# Substitutions in a nanobody directed at an ArsR-type helix-turn-helix protein

A loop asparagine, touched by four residues of the starting nanobody, was the most distinctive feature of this site on a bacterial HTH arsR-type domain-containing protein. All structures and binding effects described here were computed, and none was measured.

Target sequence: MPELDPIIHAPNRLRICAMLATSAELDFRLLKAQLDVSDSVLSKQLKALEDANYIEAKKRSYNGRPRTWVSLTDLGQLAFNNHVAALKSIINND

Starting nanobody: QVQLQESGGGLVQAGGSLRLSCAASGTILSKKTVGWYRQAPGKEREFVATILADGYAVYADSVKGRFTISRDNAKNTVYLQMNSLKPEDTAVYYCAVYARGRELPEYWGQGTQVTVSS

Structure prediction before any mutation:
Amino acid sequence: MPELDPIIHAPNRLRICAMLATSAELDFRLLKAQLDVSDSVLSKQLKALEDANYIEAKKRSYNGRPRTWVSLTDLGQLAFNNHVAALKSIINND
Amino acid sequence: QVQLQESGGGLVQAGGSLRLSCAASGTILSKKTVGWYRQAPGKEREFVATILADGYAVYADSVKGRFTISRDNAKNTVYLQMNSLKPEDTAVYYCAVYARGRELPEYWGQGTQVTVSS
Repeated sequence: MPELDPIIHAPNRLRICAMLATSAELDFRLLKAQLDVSDSVLSKQLKALEDANYIEAKKRSYNGRPRTWVSLTDLGQLAFNNHVAALKSIINND
Repeated sequence: QVQLQESGGGLVQAGGSLRLSCAASGTILSKKTVGWYRQAPGKEREFVATILADGYAVYADSVKGRFTISRDNAKNTVYLQMNSLKPEDTAVYYCAVYARGRELPEYWGQGTQVTVSS
């Protein structure tokens, strides 16, 4: 039985990975709005994913202001795919 | 300066086992994502396994159930236990260390040859 990924298996981190798996890059403000959380909560979730090398964050200027853009790494994509497979196995009692 | 030294490679018959070691200086492996990659002749380098700072491991599908990555923090060393070896596992195996939040590993070892004979 595949093991659940302890980094990804948290409500907000699972949602972040799911959003990033379908997009090349997402802005911090979009992630915050979709998750309906504070800056502090989102920053902590992103830090955990960054520490695992599951995401990469880049600062880029937009209209003279810095914006943080987030993307899933190849390792992060593999870990997310493994986690989805593990969830499916548990649901199907495999 | 960061240095990674792999050891433990060699010639082994199919079905056999080897344990690779990656000893590090200039960085603390317990605080980093550490991986094993391999490269067979004429092929691109491919991911094998990683161990995260908290000890969670991620494996390529081709090695799941046969390989185990582990870490000894006291020795600043990461291991790859390779069981049920197959000829297709023949490659140069590289230890690699990621910088925080980066897509690709920052530091690489020199590699150790693993040859699996049928």

Numbering is sequential along each chain, with no antibody scheme applied. The binder's CDR1 and CDR3 loops met that asparagine, target Asn53, while CDR2 reached the target's N-terminal segment and, with framework Phe47, covered target Leu75 and Leu78. Each round modified the best design so far, called the baseline.

## 1. L52I + R100G

Binder Leu52 lay against target Ala52 and Tyr54, and binder Arg100 formed salt bridges with target Glu50 and Asp51. The variant was predicted to bind more weakly. Ile52 touched target Ile7 and Ala52, Gly100 made little contact, and binder Tyr56 gained target Leu4. The lost salt bridges or the lost Tyr54 contact could have been responsible.

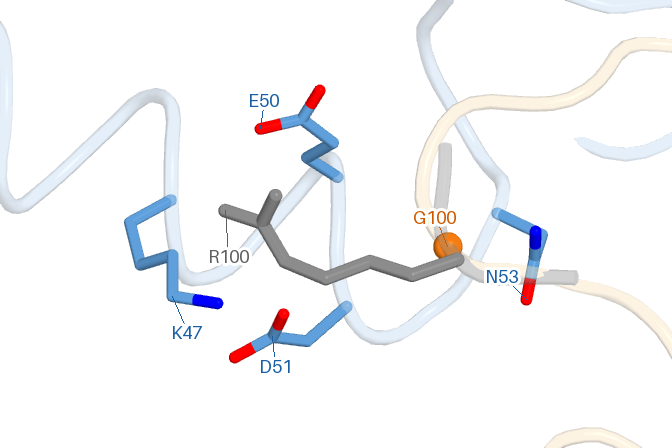
R100G is shown with the old side chain in gray, the new residue in orange and target Lys47, Glu50, Asp51 and Asn53 in blue. In every panel, a dashed line is a polar contact in that particular model; the description keeps to bonds found in a majority of the models.

## 2. Y56A + E103T

In CDR2, Tyr56 rested on target Glu3, Asp5 and Pro6; in CDR3, Glu103 touched target Thr73 and hydrogen-bonded to the Asp74 backbone. Together, the substitutions were expected to reduce affinity sharply. No reliable complex emerged, and either shortened side chain may have contributed.

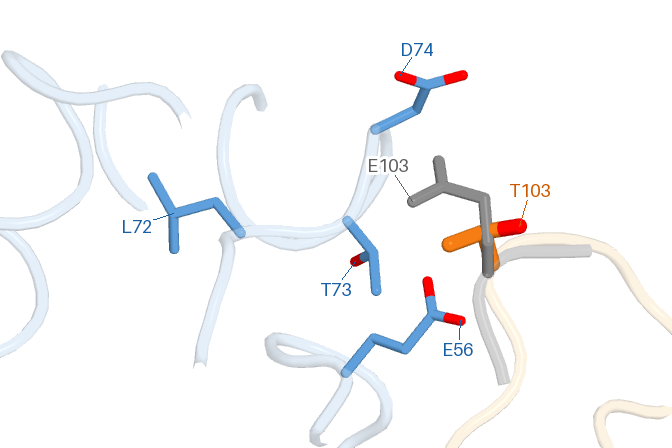
E103T is shown beside target Glu56, Leu72, Thr73 and Asp74.

## 3. E103K

Binder Glu103 made its hydrogen bond close to two like charges, target Glu56 and Asp74. Reversing its charge was expected to reduce affinity. Lys103 formed a salt bridge with Glu56 and still touched Thr73, but lacked the backbone hydrogen bond, suggesting that complementary charge alone was insufficient.

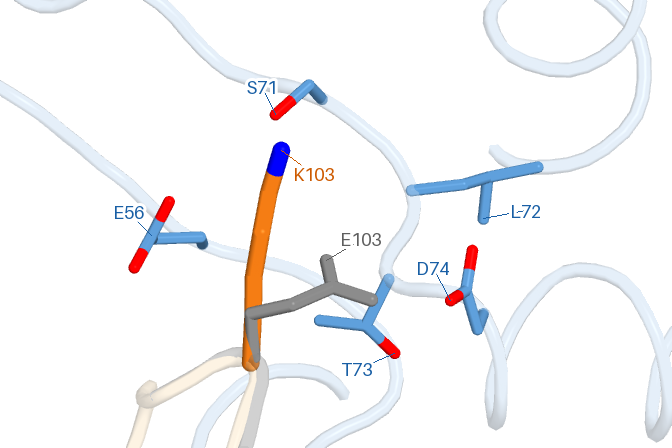
E103K is shown with target Glu56 and Ser71 through Asp74.

## 4. G101A

Gly101 in CDR3 shared a backbone-to-backbone hydrogen bond with target Glu50. With alanine there, the nanobody was predicted to bind far more weakly and could not be placed confidently. Glycine probably permitted a loop conformation or close approach that even a methyl group disturbed.

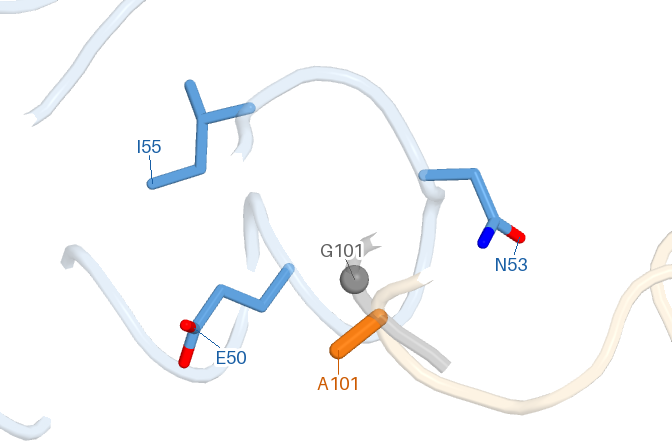
G101A is shown near target Glu50, Asn53 and Ile55.

## 5. E103L

Leucine replaced binder Glu103, which contacted target Thr73 and the Asp74 backbone. A large reduction in affinity was expected, and the binding geometry was uncertain. Leucine removed the like charge but cannot hydrogen-bond through its side chain, which this polar patch appeared to require.

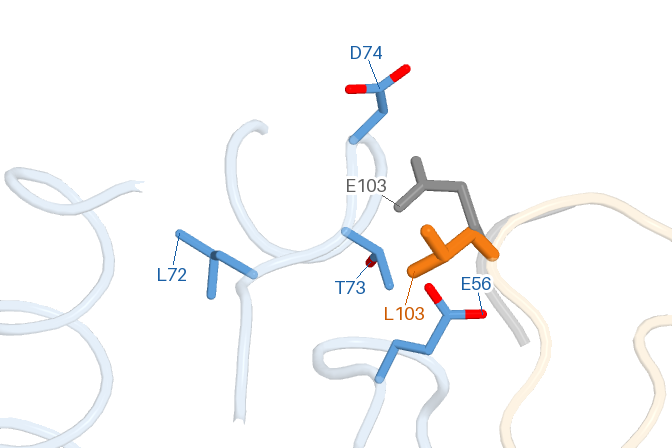
E103L is overlaid on the baseline pose beside target Glu56, Thr73 and Asp74.

## 6. Y98W + R100S

In CDR3, Tyr98 leaned on target Asn53, and Arg100 paired with target Glu50 and Asp51. This design was predicted to bind more weakly. Trp98 kept the Asn53 contact, whereas Ser100 offered only a hydrogen bond to Asp51. Losing arginine was again a plausible cause, although it was never tested alone.

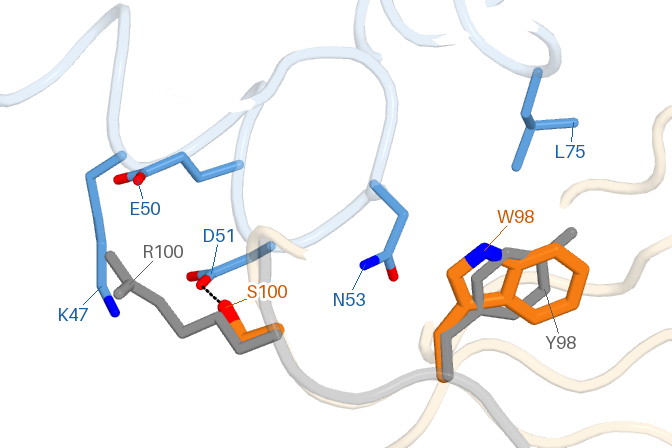
Y98W + R100S is shown with target Glu50, Asp51, Asn53 and Leu75.

## 7. Y56H

Histidine took the place of binder Tyr56, which covered target Glu3, Asp5 and Pro6. Predicted affinity was essentially unchanged, and the baseline stood. His56 lost Glu3 but kept the other contacts and hydrogen-bonded to Asp5, perhaps an even exchange.

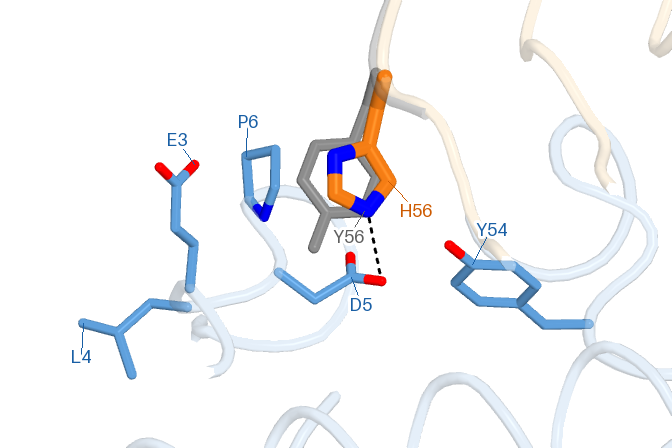
Y56H is shown against target Glu3 through Pro6 and Tyr54.

## 8. Y56N + E103I

These substitutions removed the binder ring lying on target Glu3, Asp5 and Pro6 and the carboxylate bonded to the target Asp74 backbone. The variant was predicted to bind much more weakly, with no dependable pose. Isoleucine may have shared leucine's drawback at position 103, but the missing ring could also have mattered.

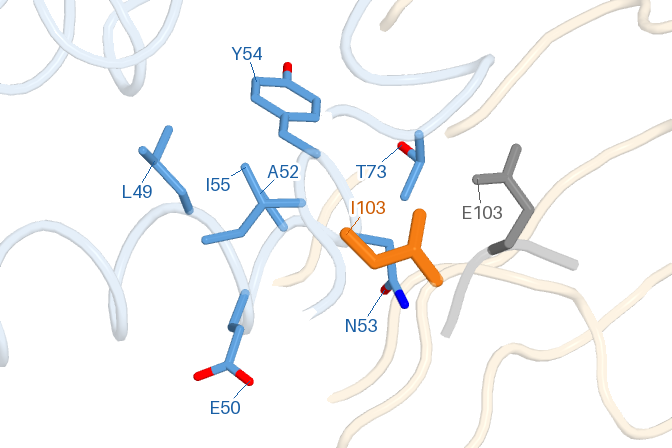
E103I is overlaid on the baseline pose with target Glu50, Asn53, Tyr54 and Thr73.

## 9. Y59S + Y98N

Binder Tyr59 only grazed target Leu78 and Asn82, while binder Tyr98 lay against target Asn53. Replacing both was expected to reduce affinity greatly. Without a credible complex, lost interface packing could not be distinguished from effects within the nanobody.

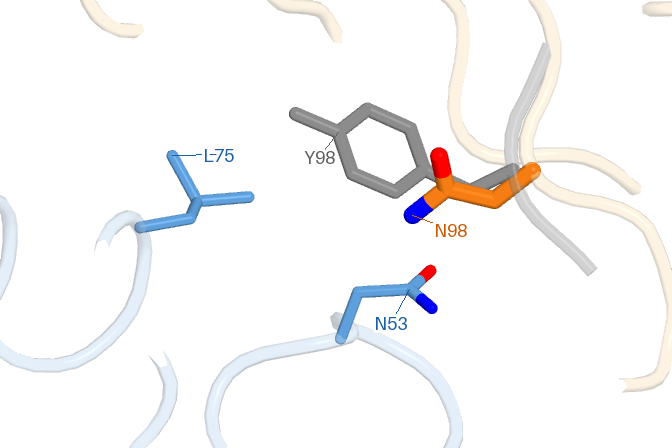
Y98N is superimposed on the baseline pose near target Asn53 and Leu75.

## 10. Y98D

Binder Tyr98, the neighbor of target Asn53, was changed alone. The aspartate variant was predicted to bind far more weakly, and its placement was unresolved. A short, charged side chain probably could not replace the ring's packing and would be costly to bury.

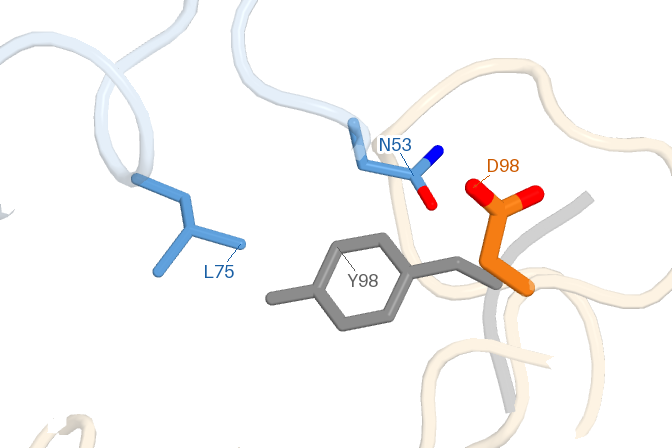
Y98D is overlaid on the baseline pose beside target Asn53 and Leu75.

## 11. L52E

Leu52 in CDR2 made nonpolar contact with target Ala52 and Tyr54. Glutamate was expected to reduce affinity severely. No trustworthy pose was obtained, plausibly because a carboxylate would shed water here without gaining a compensating partner.

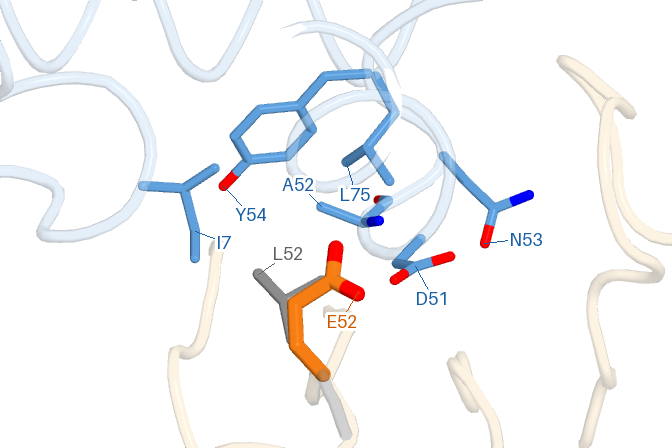
L52E is superimposed on the baseline pose near target Ile7, Ala52 and Tyr54.

## 12. G101R

Arginine replaced binder Gly101, whose backbone bonded to that of target Glu50. The nanobody was predicted to bind much more weakly and lacked a well-defined position. As with alanine, the loop seemed unable to accommodate a side chain, even one opposite in charge to Glu50.

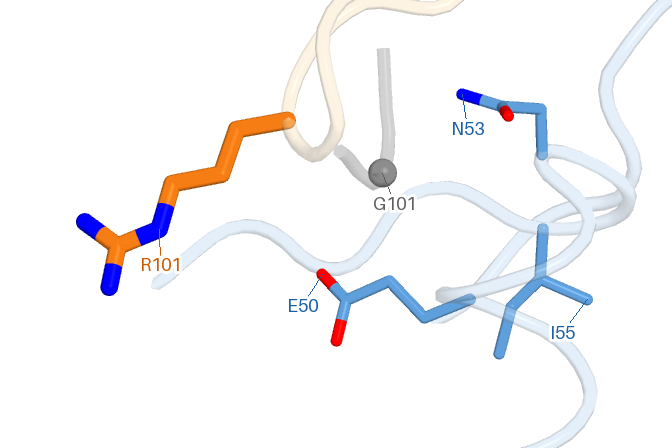
G101R is shown with target Glu50, Asn53 and Ile55.

## 13. A99H

Ala99 in CDR3 hydrogen-bonded to target Asn53 through its backbone. Histidine was expected to leave affinity about the same and was not retained. The bond persisted, suggesting that the side chain mattered little.

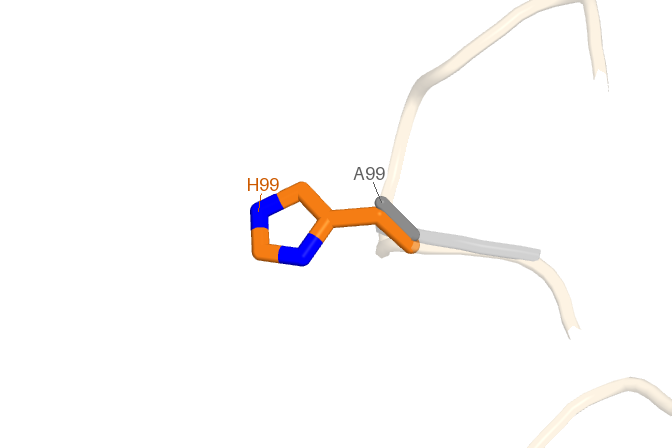
A99H is shown with no target residue close enough to be drawn.

## 14. Y56D + Y98I

Binder Tyr56 contacted target Glu3, Asp5 and Pro6, and binder Tyr98 contacted target Asn53. The pair of substitutions was expected to reduce affinity markedly, and no reliable pose resulted. Loss of either ring, or repulsion between the new aspartate and the target's acidic N-terminal segment, might explain this.

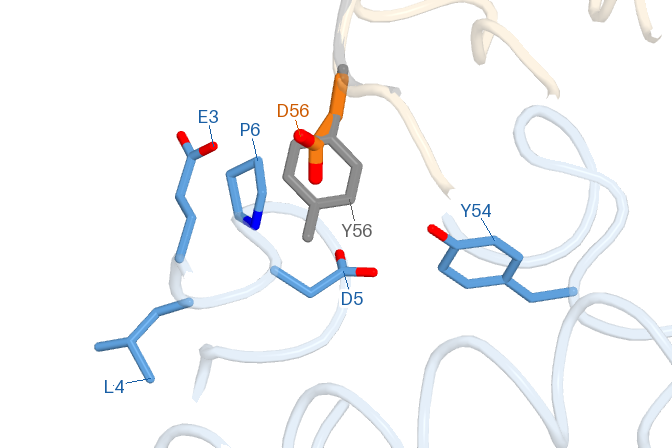
Y56D is overlaid on the baseline pose against target Glu3 through Pro6.

## 15. Y56F

This substitution removed only the hydroxyl from the binder ring resting on target Glu3, Asp5 and Pro6. The variant was predicted to bind more tightly and became the baseline. Phe56 kept those contacts and added target Leu4. Taken with the histidine result, this suggested that ring packing mattered and the hydroxyl was dispensable.

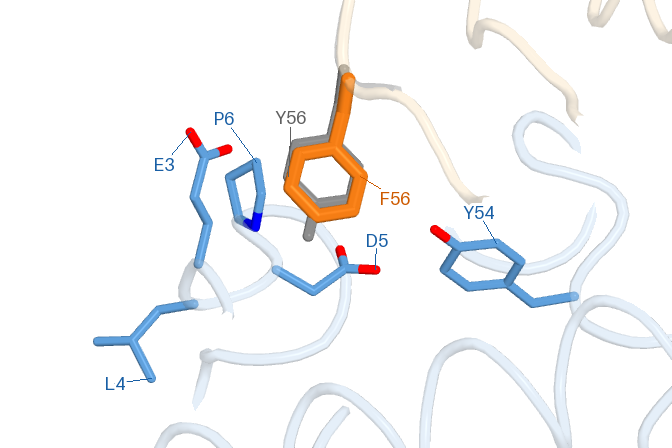
Y56F is shown beside target Glu3 through Pro6 and Tyr54.

## 16. T33N

Thr33 in CDR1 hydrogen-bonded to target Asn53. Asparagine was expected to enhance affinity and was carried forward with Y56F. Asn33 preserved that bond and added one to the target Asp51 backbone, probably because its amide reached farther than the threonine hydroxyl.

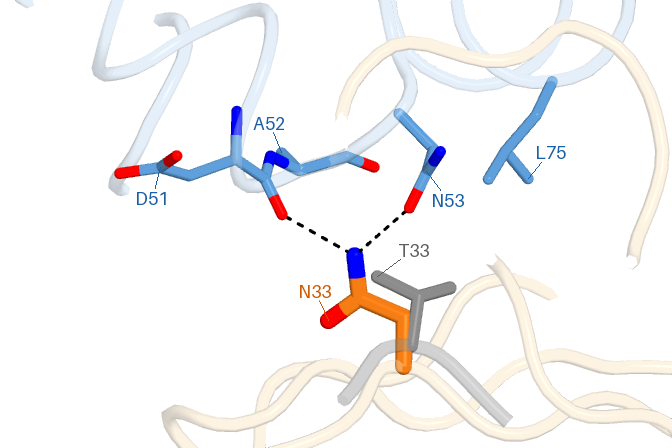
T33N is shown with target Asp51, Ala52, Asn53 and Leu75.

## 17. R102K

Binder Arg102 bonded to target Asn53 through its backbone; its initial salt bridge with target Glu56 was absent from this baseline. The lysine variant was predicted to bind about equally well and was not adopted. The backbone bond remained, consistent with a conservative exchange.

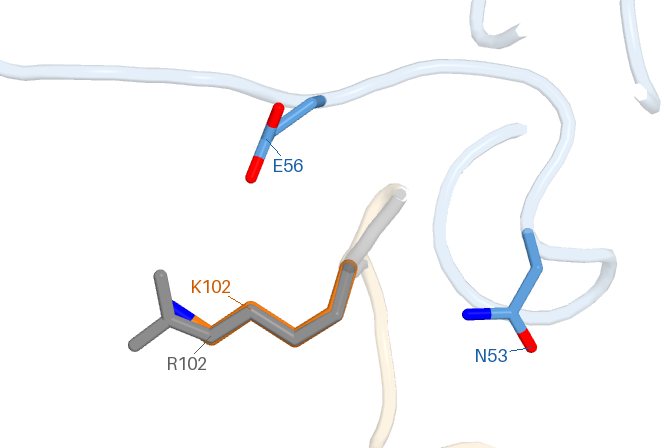
R102K is shown near target Asn53 and Glu56.

## 18. D54N + E103R

Binder Asp54 scarcely reached target Ile7, while binder Glu103 bonded to the target Asp74 backbone amid like charges. The design was predicted to bind more tightly, and both substitutions entered the baseline.

Asn54 only brushed target Pro6 and Ile7. Arg103 formed a salt bridge with target Glu56, hydrogen-bonded to Ser71 and the Leu72 backbone, and still touched Thr73. Its guanidinium group thus supplied hydrogen bonds that lysine had lacked. That network was a plausible explanation, but neither substitution was tested alone.

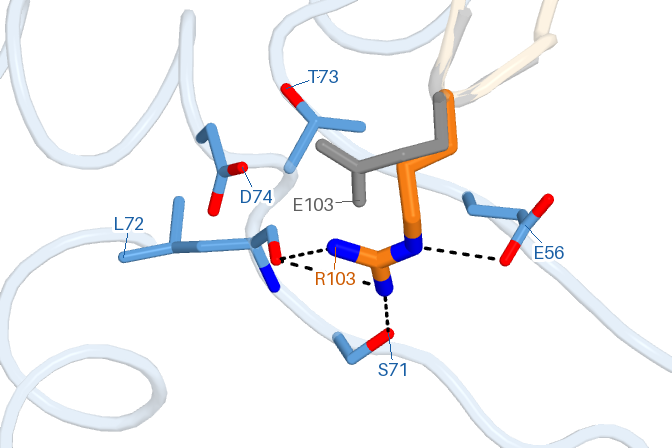
E103R is shown with target Glu56 and Ser71 through Asp74.

## 19. A99L + R102K

Binder Ala99 and Arg102 both engaged target Asn53 through their backbones. Little change in affinity was expected, and the baseline was kept. Both bonds survived, as in the earlier substitutions at these positions. Binder Asn33 lost a hydrogen bond to the target Ala52 backbone, apparently at little cost.

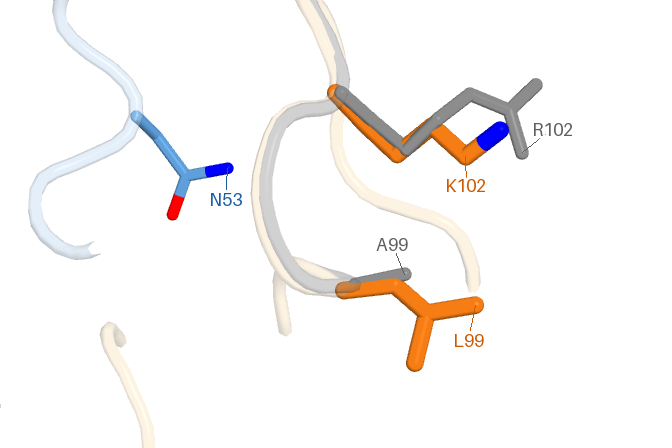
A99L + R102K is shown beside target Asn53.

## The final design and the preferences of the site

The best design carried T33N + D54N + Y56F + E103R. It was predicted to bind far more tightly than the starting nanobody, with a confidently modelled interface.

Final sequence: QVQLQESGGGLVQAGGSLRLSCAASGTILSKKNVGWYRQAPGKEREFVATILANGFAVYADSVKGRFTISRDNAKNTVYLQMNSLKPEDTAVYYCAVYARGRRLPEYWGQGTQVTVSS

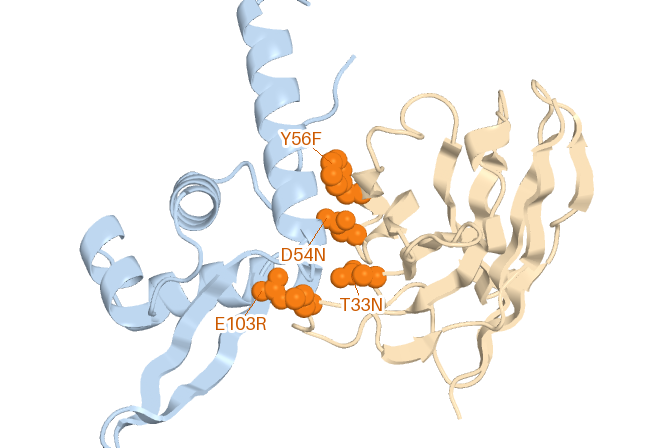
The final complex is shown with the target in pale blue, the binder in pale orange and the substituted side chains as orange spheres.

The predictions favored a binder that surrounded target Asn53. Binder Asn33 bonded to it and to the adjacent target backbone, an aromatic residue at binder position 98 lay against it, and positions 99 and 102 contributed backbone bonds that tolerated the side chains tried. Nearby, the preferred CDR3 had glycine at 101 against target Glu50, arginine at 100 paired with target Asp51, and arginine at 103 linking target Glu56, Ser71 and Leu72. The evidence for both arginines came from paired substitutions.

For packing, the predictions favored binder Phe56 on the target's N-terminal segment and binder Leu52 on target Ala52 and Tyr54. Binder Phe47, Thr50 and Val58 covered the helix bearing target Leu75, and binder Lys64 bonded to target Asn82, although these were never varied. The changes to avoid in the binder, according to the models, were an acidic residue at 52 or 98, a side chain at 101, and an aliphatic residue or lysine at 103.